# An antibody Fv against a BolA-like protein

The site on this eukaryotic BolA-like protein poses a mixed chemical problem. Exposed leucines, prolines and aromatic rings lie among charged and polar side chains, so a binder has to cover nonpolar surface while leaving the neighbouring charges either paired or in water.

Target sequence: MQAAIEQKLQALSPIHLEVKDFSDGCGKKFDVFIVSDVFDGKPLLERHRMVNSALSEEISEIHALTMKTWTRPQWNSFMKN

Starting Fv: VH: QVQLQESGPGLVKPSETLSLTCTVSGFSSTSYAIHWVRQAPGKGLEWLGVIDLEGDTLYNTPFTSRLTISVDTSKNQFSLKLSSVTAADTAVYYCAREEDTSLDHWGQGTLVTVSS VL: EIVLTQSPDFQSVTPKEKVTITCRASQSVYIMLHWYQQKPDQSPKLLIKHASTLQSGIPSRFSGSGSGTDFTLTINSLEAEDAATYYCQQGTQLPLTFGQGTKLEIK

Modelled complex:
């Protein structure tokens, strides 16, 4: 499933993408860290919606999905610190 | 000037529905999100949920069964309803605007007391 | 959910002295940590955005630092008007979460 998530999130033109599988027991659980210019000027709720839409086929099988959705300036500030 | 103002009843009886309105003005952007945060007397800040202008919402897990947040875009008004209230829901309720992942403008807050 | 733990819960401080407040996150929030000041009977006020960016109109005696899991709010030369409760908030993901607060009193 991790590879499918990574492939589907390419639709958001990521500058940086990390998908971490932290599933425990029988539940599929993922943490997504995605950096993209498509998030510029968008509130967190809209960014969350964009990720969920890109994963529309996968989301029903995921027990827990957490995400960090960053813009290029946010990522550049982090890399400089 | 960005302004947010909460309004609603000061007193609500147990088991009833708490209903609040947040009126917003002075925004230059056509796209924003409004968060609701509450604070019990002498306690910390508790995030309740968020709504955007399209009416999409996300609620904090403890409130998913009782909380409804809505928007009337024609009036720039956001509403919060919390059903089946108890004394534990006594708090100051705030609405706040999201900017760059922070909450840069807050209303003055409105106290809601849940009492028999 | 990301838990933010502040330290100390309460501090009584002499005017003109330096104050340090910490915020520790249960997982990395990178630089998406924000600081708020709340005076009695007032709404919270954004002081510092993205760990270290001082907001317009906030006195330069306030500063922030850190990244990842450990963050610090510093007040150089404390003023009487700085008596308030201070909160950190993470903005990396929903739900947004706040620290439990640090109350400062001036003595």
């Amino acid at each position: 499933m991790q590879a499918a998530i990574e492939q589907k999130l390419q639709a958001l033109s990521p500058i940086h993408l990390e998908v971490k599988d932290f599933s425990d027991g029988c539940g599929k659980k993922f943490d997504v860290f995605i950096v993209s210019d498509v998030f510029d000027g968008k509130p967190l709720l809209e960014r969350h919606r964009m990720v969920n839409s890109a994963l529309s086929e996968e989301i029903s099988e995921i027990h827990a999905l957490t995400m960090k959705t960053w813009t290029r300036p946010q990522w550049n500030s982090f890399m400089k610190n | 000037q960005v302004q947010l103002q909460e309004s609603g009843p000061g007193l609500v009886k147990p088991s009833e529905t708490l209903s609040l309105t947040c009126t917003v003005s002075g925004f230059s952007s056509t796209s924003y999100a409004i968060h609701w945060v509450r604070q019990a007397p002498g306690k910390g800040l508790e995030w309740l949920g968020v709504i955007d202008l399209e009416g999409d919402t996300l609620y904090n897990t403890p409130f998913t069964s009782r909380l409804t947040i809505s928007v009337d875009t024609s009036k720039n008004q956001f509403s919060l309803k919390l059903s089946s209230v108890t004394a534990a829901d006594t708090a100051v309720y705030y609405c706040a605007r999201e900017e760059d992942t922070s909450l840069d403008h807050w209303g003055q807050g409105t106290l809601v007391t849940v009492s028999s | 959910e990301i838990v933010l733990t502040q330290s100390p819960d309460f501090q009584s401080v002499t005017p003109k002295e330096k104050v340090t407040i910490t915020c520790r996150a249960s997982q990395s929030v990178y630089i998406m940590l924000h600081w708020y000041q709340q005076k009695p009977d007032q709404s919270p006020k954004l002081l510092i955005k993205h760990a270290s960016t001082l907001q317009s109109g906030i006195p330069s005696r306030f500063s922030g630092s850190g990244s990842g899991t450990d963050f610090t709010l510093t007040i150089n030369s404390l003023e009487a008007e700085d008596a308030a409760t201070y909160y950190c908030q993470q903005g990396t993901q929903l739900p947004l979460t706040f620290g439990q607060g640090t109350k400062l009193e001036i003595k």

Every structure and effect described here is computed from a prediction of the complex, not measured. Residues are numbered sequentially along each chain, not by an antibody convention.

At the start, heavy A33, V50, D52, D56, E98 and T101 meet the target between P43 and R49, joined by light L94. Light Y30, I31, M32 and T92 cover a second patch that includes target K68, W70, Q74, S77 and F78.

## CDR-H3 and the light-chain contacts

In trial 1, introducing heavy T101G is predicted to leave binding intact. The threonine in CDR-H3 rests against target L44, which glycine hardly reaches. Neighbouring heavy D100 gains a salt bridge to target R47, possibly offsetting the lost packing. The starting Fv remains the working design.

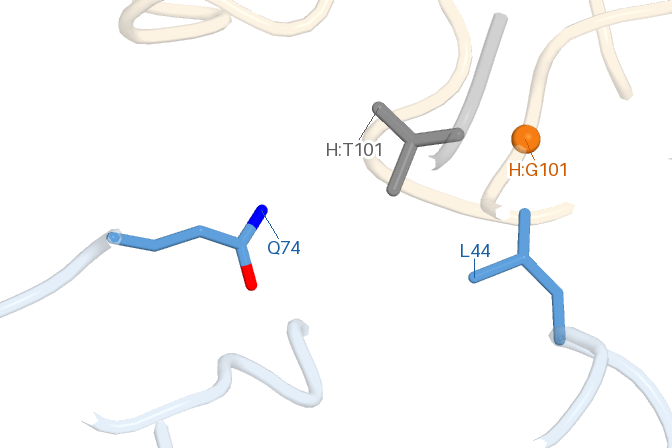
Heavy T101G beside target L44 and Q74, with the old side chain in gray, the new in orange and target residues in blue. Here and below, any dashes link polar atoms that lie close in one sampled model; the text goes by what most predictions agree on, which may be fewer bonds.

After light H50W/T92E in trial 2, the binder shows a predicted gain in affinity over the working design. In CDR-L2, histidine only grazes target Q74, whereas the larger tryptophan lies across P73, Q74 and S77. In CDR-L3, glutamate leans on target K68 as threonine does. Light I31 also reaches target N81, while heavy D56 loses its packing against R49. The broader ring is a plausible source of the gain, but this trial cannot separate the mutations. Both are carried forward.

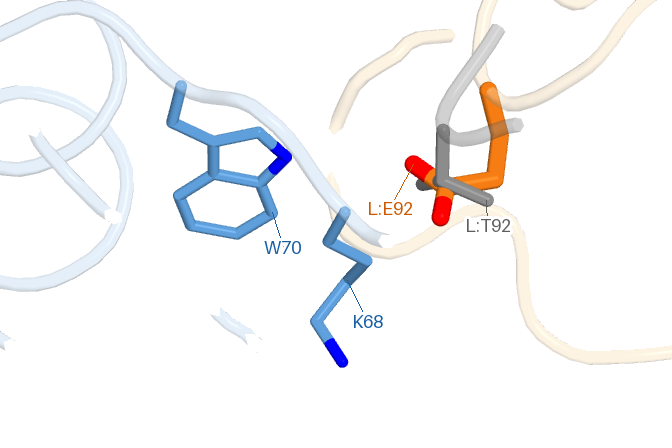
Light T92E with target K68 and W70.

Trial 3, light E92Q, is likely on par with the working design. Glutamine has nearly the shape of glutamate without the charge, and it keeps the contact with target K68. A negative charge here therefore seems to add little, despite the nearby lysine. Light E92 stays.

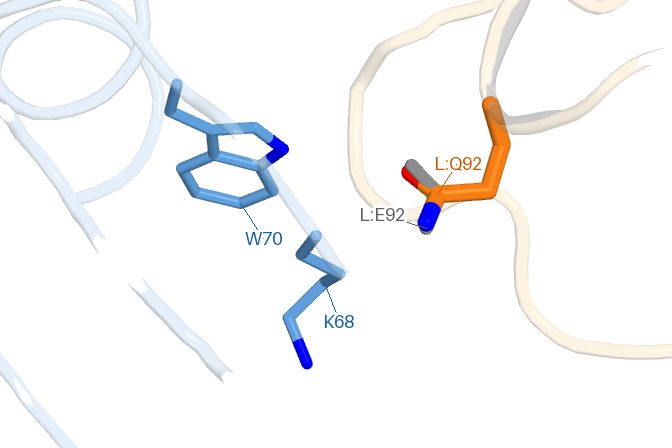
Light E92Q with target K68 and W70.

## The heavy chain along target P43 to R49

Introducing heavy E98Y in trial 4 is predicted to lower binding sharply. This CDR-H3 glutamate sits against target P43 and accepts a hydrogen bond from the backbone of L44. With tyrosine, no reliable bound arrangement emerges, so there are no new contacts to read. The bulky ring probably cannot fit where the carboxylate meets the backbone, and the mutation is dropped.

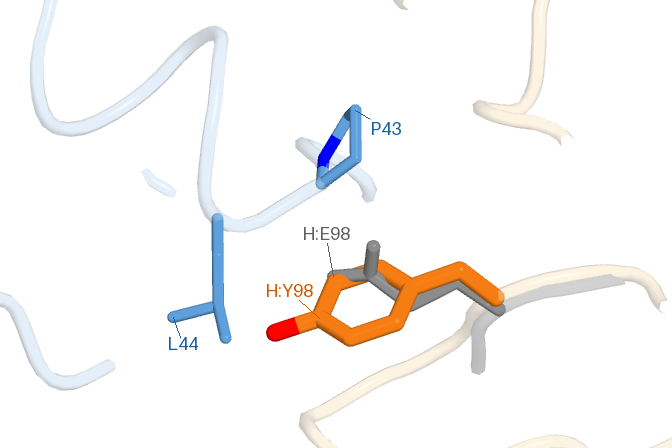
Heavy E98Y laid onto the earlier design's pose, with target P43 and L44.

After heavy A33R in trial 5, the binder shows a large loss in computed affinity. The alanine methyl in CDR-H1 touches target P43, and the arginine variant cannot be placed on the target with confidence. A long, charged side chain presumably finds no room at such close range. Alanine is retained.

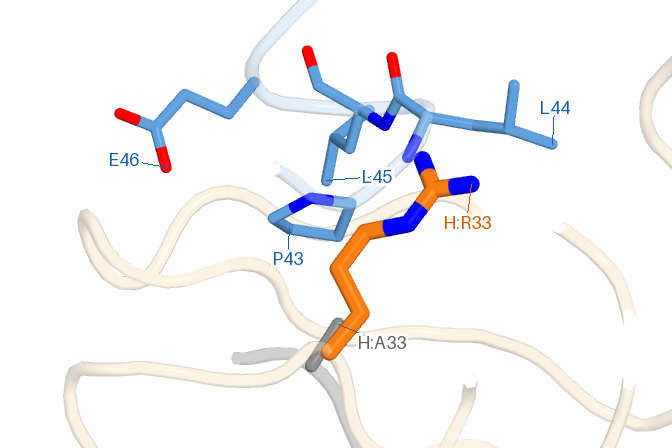
Heavy A33R laid onto the earlier design's pose, with target P43, L44, L45 and E46.

Trial 6, heavy S31D, likely gives a poorer binder than the working design. The CDR-H1 serine hydrogen-bonds to target E46, while aspartate holds no stable contact. Replacing a donor with a like charge plausibly disfavours the approach to that glutamate. Heavy L53, D56 and L58 gain packing against target P43, R49 and L45 respectively, but heavy T101 leaves L44 and light I31 leaves N81. Serine stays.

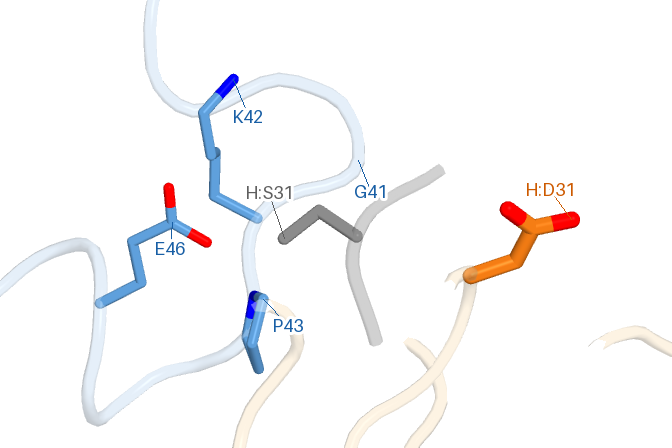
Heavy S31D near target G41, K42, P43 and E46.

In trial 7, introducing heavy I34V is expected to lower binding. Neither side chain keeps a contact with the target, so the effect appears indirect. Heavy L53, D56 and L58 gain the same packing as in trial 6, while heavy S31 loses its bond to target E46 and light I31 loses N81. The isoleucine may support CDR-H1 from beneath, and it is kept.

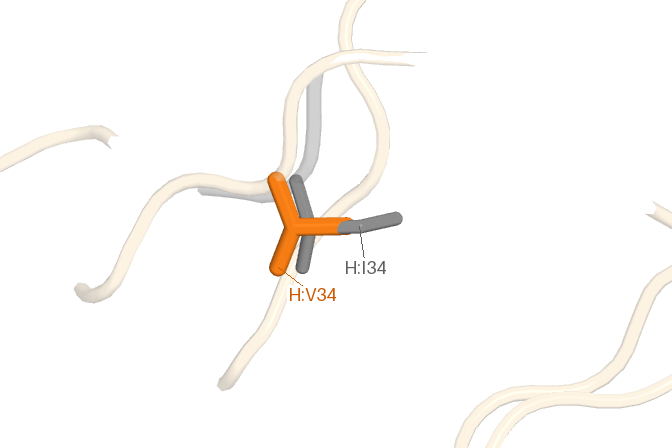
Heavy I34V, with no target residue close enough to be drawn.

After heavy D56E/E98D in trial 8, modelled affinity falls far below that of the working design. Heavy D56 in CDR-H2 touches target L45 and forms a salt bridge with R49, and heavy E98 bonds to the L44 backbone. The variant has no dependable pose. Both charges survive, but one side chain grows by a methylene and the other shrinks by one, suggesting that reach matters at one or both positions. Neither mutation is kept.

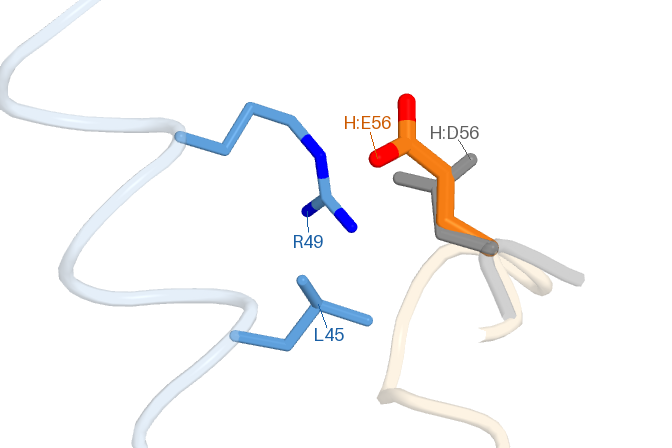
Heavy D56E with target L45 and R49.

Trial 9, heavy D56V/light M32F, is likely a weaker binder. Valine touches target R49 but cannot form the aspartate's salt bridge, and it gives up L45. In CDR-L1, phenylalanine meets target W70 and Q74 just as methionine does. Heavy L53 and L58 gain packing, while heavy S31 loses target E46 and light E92 loses K68. The missing charge pair is a reasonable suspect, though either mutation could be responsible. Both are set aside.

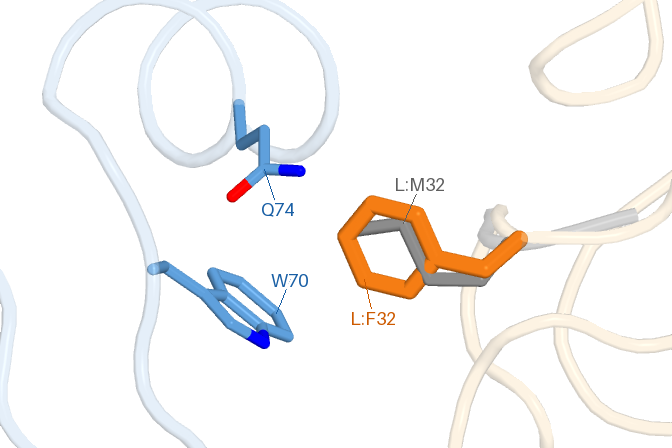
Light M32F with target W70 and Q74.

## CDR-L1, CDR-L3 and CDR-H1

Introducing light Y30E in trial 10 is predicted to leave binding about where it is. Tyrosine spreads over target K68, W70 and F78. Glutamate keeps K68 and W70, loses F78 and adds a salt bridge to K68. This looks like an even exchange of aromatic packing for charge pairing, and the working design keeps tyrosine.

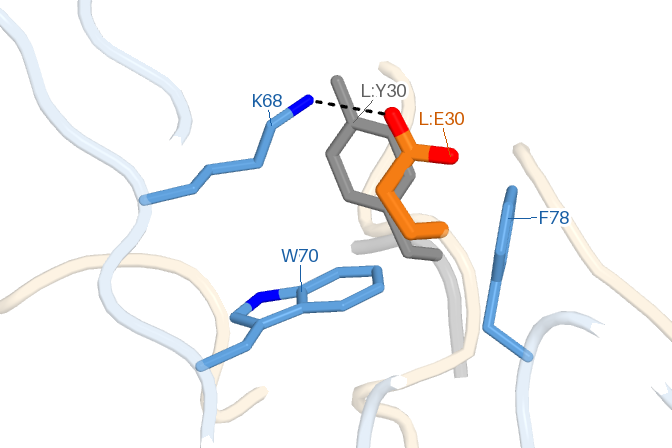
Light Y30E with target K68, W70 and F78.

After light G91T in trial 11, the binder shows a large gain in predicted affinity. Direct contacts do not explain it, since both residues only brush target L44. Heavy T101 gains a hydrogen bond to target Q74, while light I31, W50 and L94 lose packing against N81, S77 and L44 respectively. Threonine allows fewer backbone conformations than glycine and may steady CDR-L3 and the adjacent CDR-H3. Light T91 joins the working design.

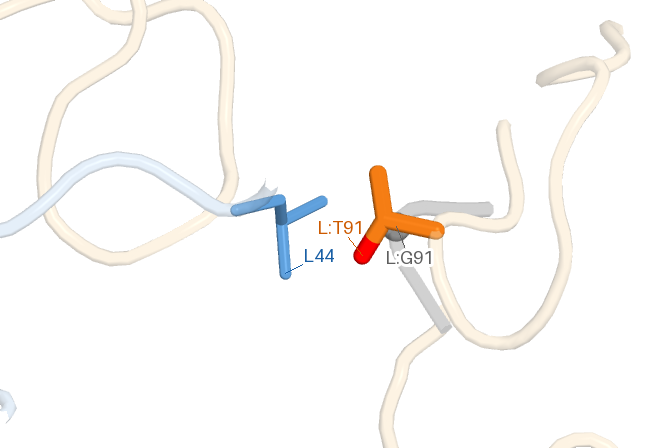
Light G91T near target L44.

Trial 12, heavy S31N/light M32F, is likely a far poorer binder than the working design. Asparagine skims target G41, K42, P43 and E46 without the serine's hydrogen bond, and heavy V50 comes away from L45. Phenylalanine again reaches the same target residues as methionine, W70 and Q74. Light M32F appears in losses both here and in trial 9, but with a partner each time, so its own cost is unknown. Neither mutation is carried forward.

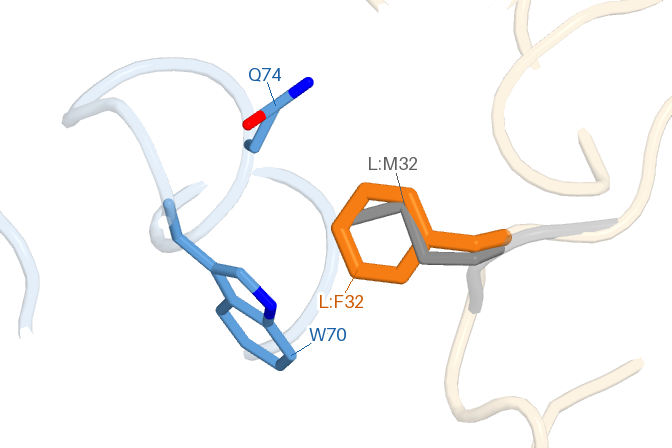
Light M32F against target W70 and Q74.

## Loops around target P43 and L44

In trial 13, introducing heavy D100P/T101P is predicted to lower binding severely. Heavy D100 has only a glancing contact with target Q74, while heavy T101 rests on L44 and hydrogen-bonds to Q74. The variant yields no trustworthy complex. Consecutive prolines remove the hydroxyl and tightly constrain the backbone, which may distort CDR-H3 close to heavy E98. The loop stays as it is.

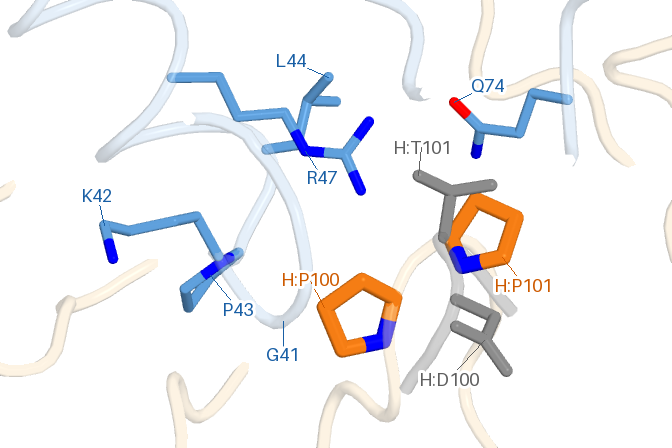
Heavy D100P/T101P with target G41, K42, P43, L44, R47 and Q74.

After heavy Y32M in trial 14, the binder shows a loss in computed affinity. Tyrosine and methionine alike make only marginal contact with target P43 from CDR-H1. Elsewhere, heavy D100 gains a salt bridge to target R47 and light I31 reaches Q74, so the contacts do not account for the loss. Tyrosine is retained.

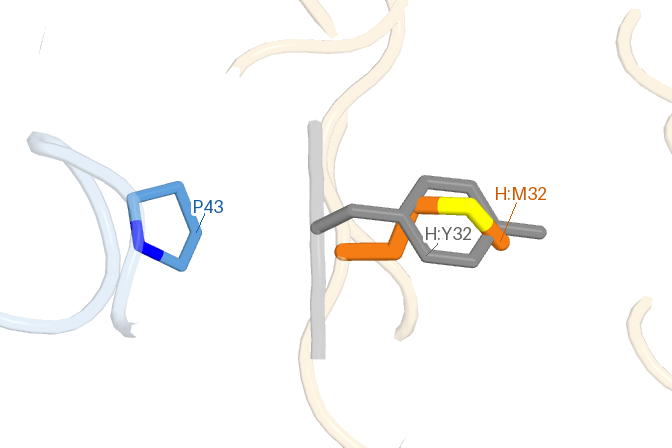
Heavy Y32M near target P43.

Trial 15, light P95Y, likely gives a better binder than the working design. Neither residue has a lasting contact with the target, but adjacent light L94 now settles against L44, L45 and H48, while heavy V50 loses L45. Replacing the proline may reshape CDR-L3 so that its leucine fits this largely nonpolar patch. Light Y95 is carried forward.

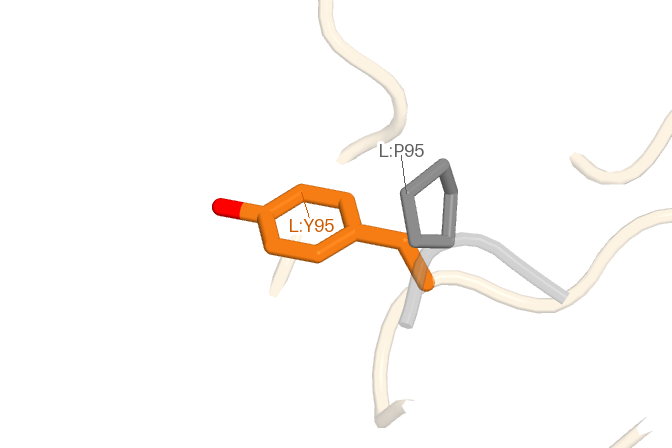
Light P95Y, with no target residue near enough to be drawn.

## The light and heavy flanks

Introducing light W50N in trial 16 is expected to lower binding. Tryptophan covers target P73 and Q74, whereas the small, polar asparagine scarcely reaches Q74. Heavy E54 also loses its salt bridge to target R49, although heavy D100 pairs with R47 and light I31 meets Q74. This single mutation supports the inference from trial 2 that a broad ring suits the position. Tryptophan stays.

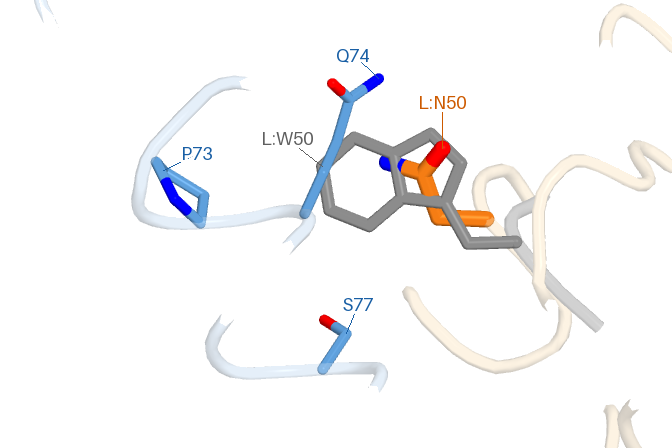
Light W50N with target P73, Q74 and S77.

After heavy Y32Q in trial 17, the binder shows predicted parity with the working design. Glutamine, like tyrosine, only grazes target P43. The aromatic ring thus appears dispensable, and its removal alone cannot explain the result with methionine. The working design is unchanged.

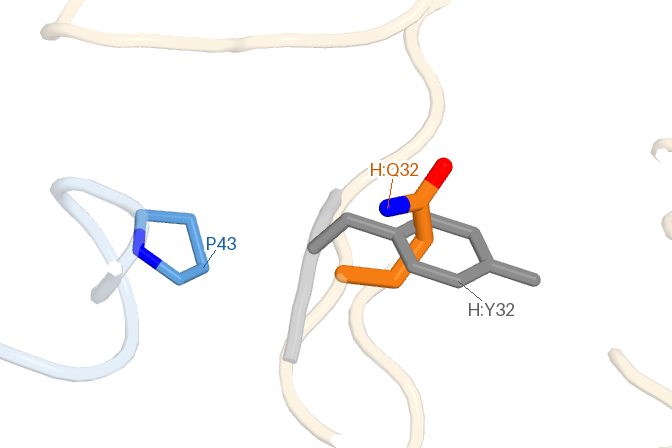
Heavy Y32Q near target P43.

Trial 18, heavy E54D, is likely on par with the working design. The shorter acid in CDR-H2 preserves the salt bridge to target R49 and adds packing against it, but also sits near the like charge of target E46. These effects may cancel, and glutamate is kept.

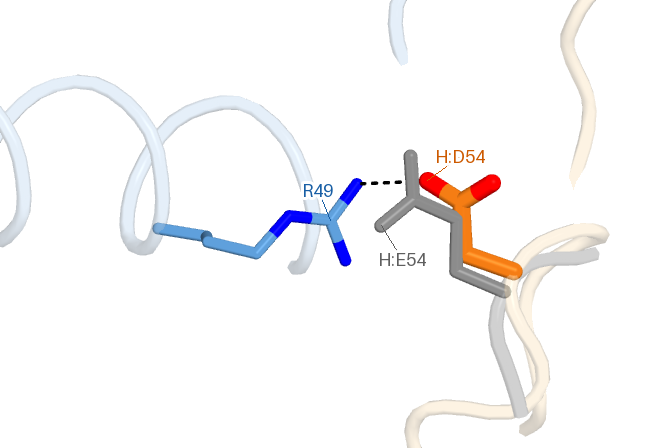
Heavy E54D with target R49.

## The whole interface

The best design overall is that of trial 15, with light H50W/G91T/T92E/P95Y and an unchanged heavy chain. It is predicted to bind far better than the starting Fv, and its interface is modelled with confidence.

Final Fv: VH: QVQLQESGPGLVKPSETLSLTCTVSGFSSTSYAIHWVRQAPGKGLEWLGVIDLEGDTLYNTPFTSRLTISVDTSKNQFSLKLSSVTAADTAVYYCAREEDTSLDHWGQGTLVTVSS VL: EIVLTQSPDFQSVTPKEKVTITCRASQSVYIMLHWYQQKPDQSPKLLIKWASTLQSGIPSRFSGSGSGTDFTLTINSLEAEDAATYYCQQTEQLYLTFGQGTKLEIK

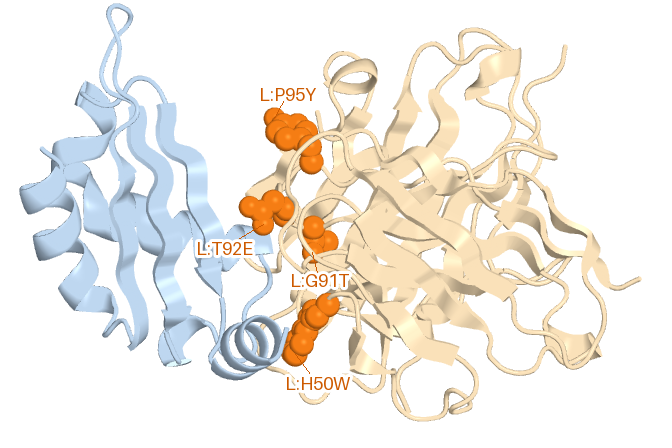
The whole final complex, with the target in pale blue, the binder in pale orange and side chains that differ from the start as orange spheres.

Along target P43 to R49, the predictions favour a close fit with well-placed polar groups. That means a small residue at heavy 33 against P43, glutamate at heavy 98 for the L44 backbone, and serine at heavy 31 for E46. Acids at heavy 52, 54 and 56 surround target R49, with either length tolerated at 54.

On the light chain, they favour a broad aromatic at 50 over target P73 and Q74, and retain methionine at 32 against W70 and leucine at 94 against L44, L45 and H48. Near target K68 there is latitude: tyrosine or glutamate serves at light 30, and glutamate or glutamine at light 92. Threonine at light 91 and tyrosine at light 95 improve predicted binding with little or no direct contact, probably through the shape of CDR-L3.

The predictions argue against bulky replacements at heavy 33 or 98, aspartate at heavy 31, methionine at heavy 32, valine at heavy 34 and a small polar residue at light 50. They also disfavour paired prolines in CDR-H3 and exchanging the acid lengths at heavy 56 and 98 together, even though that exchange preserves the charge.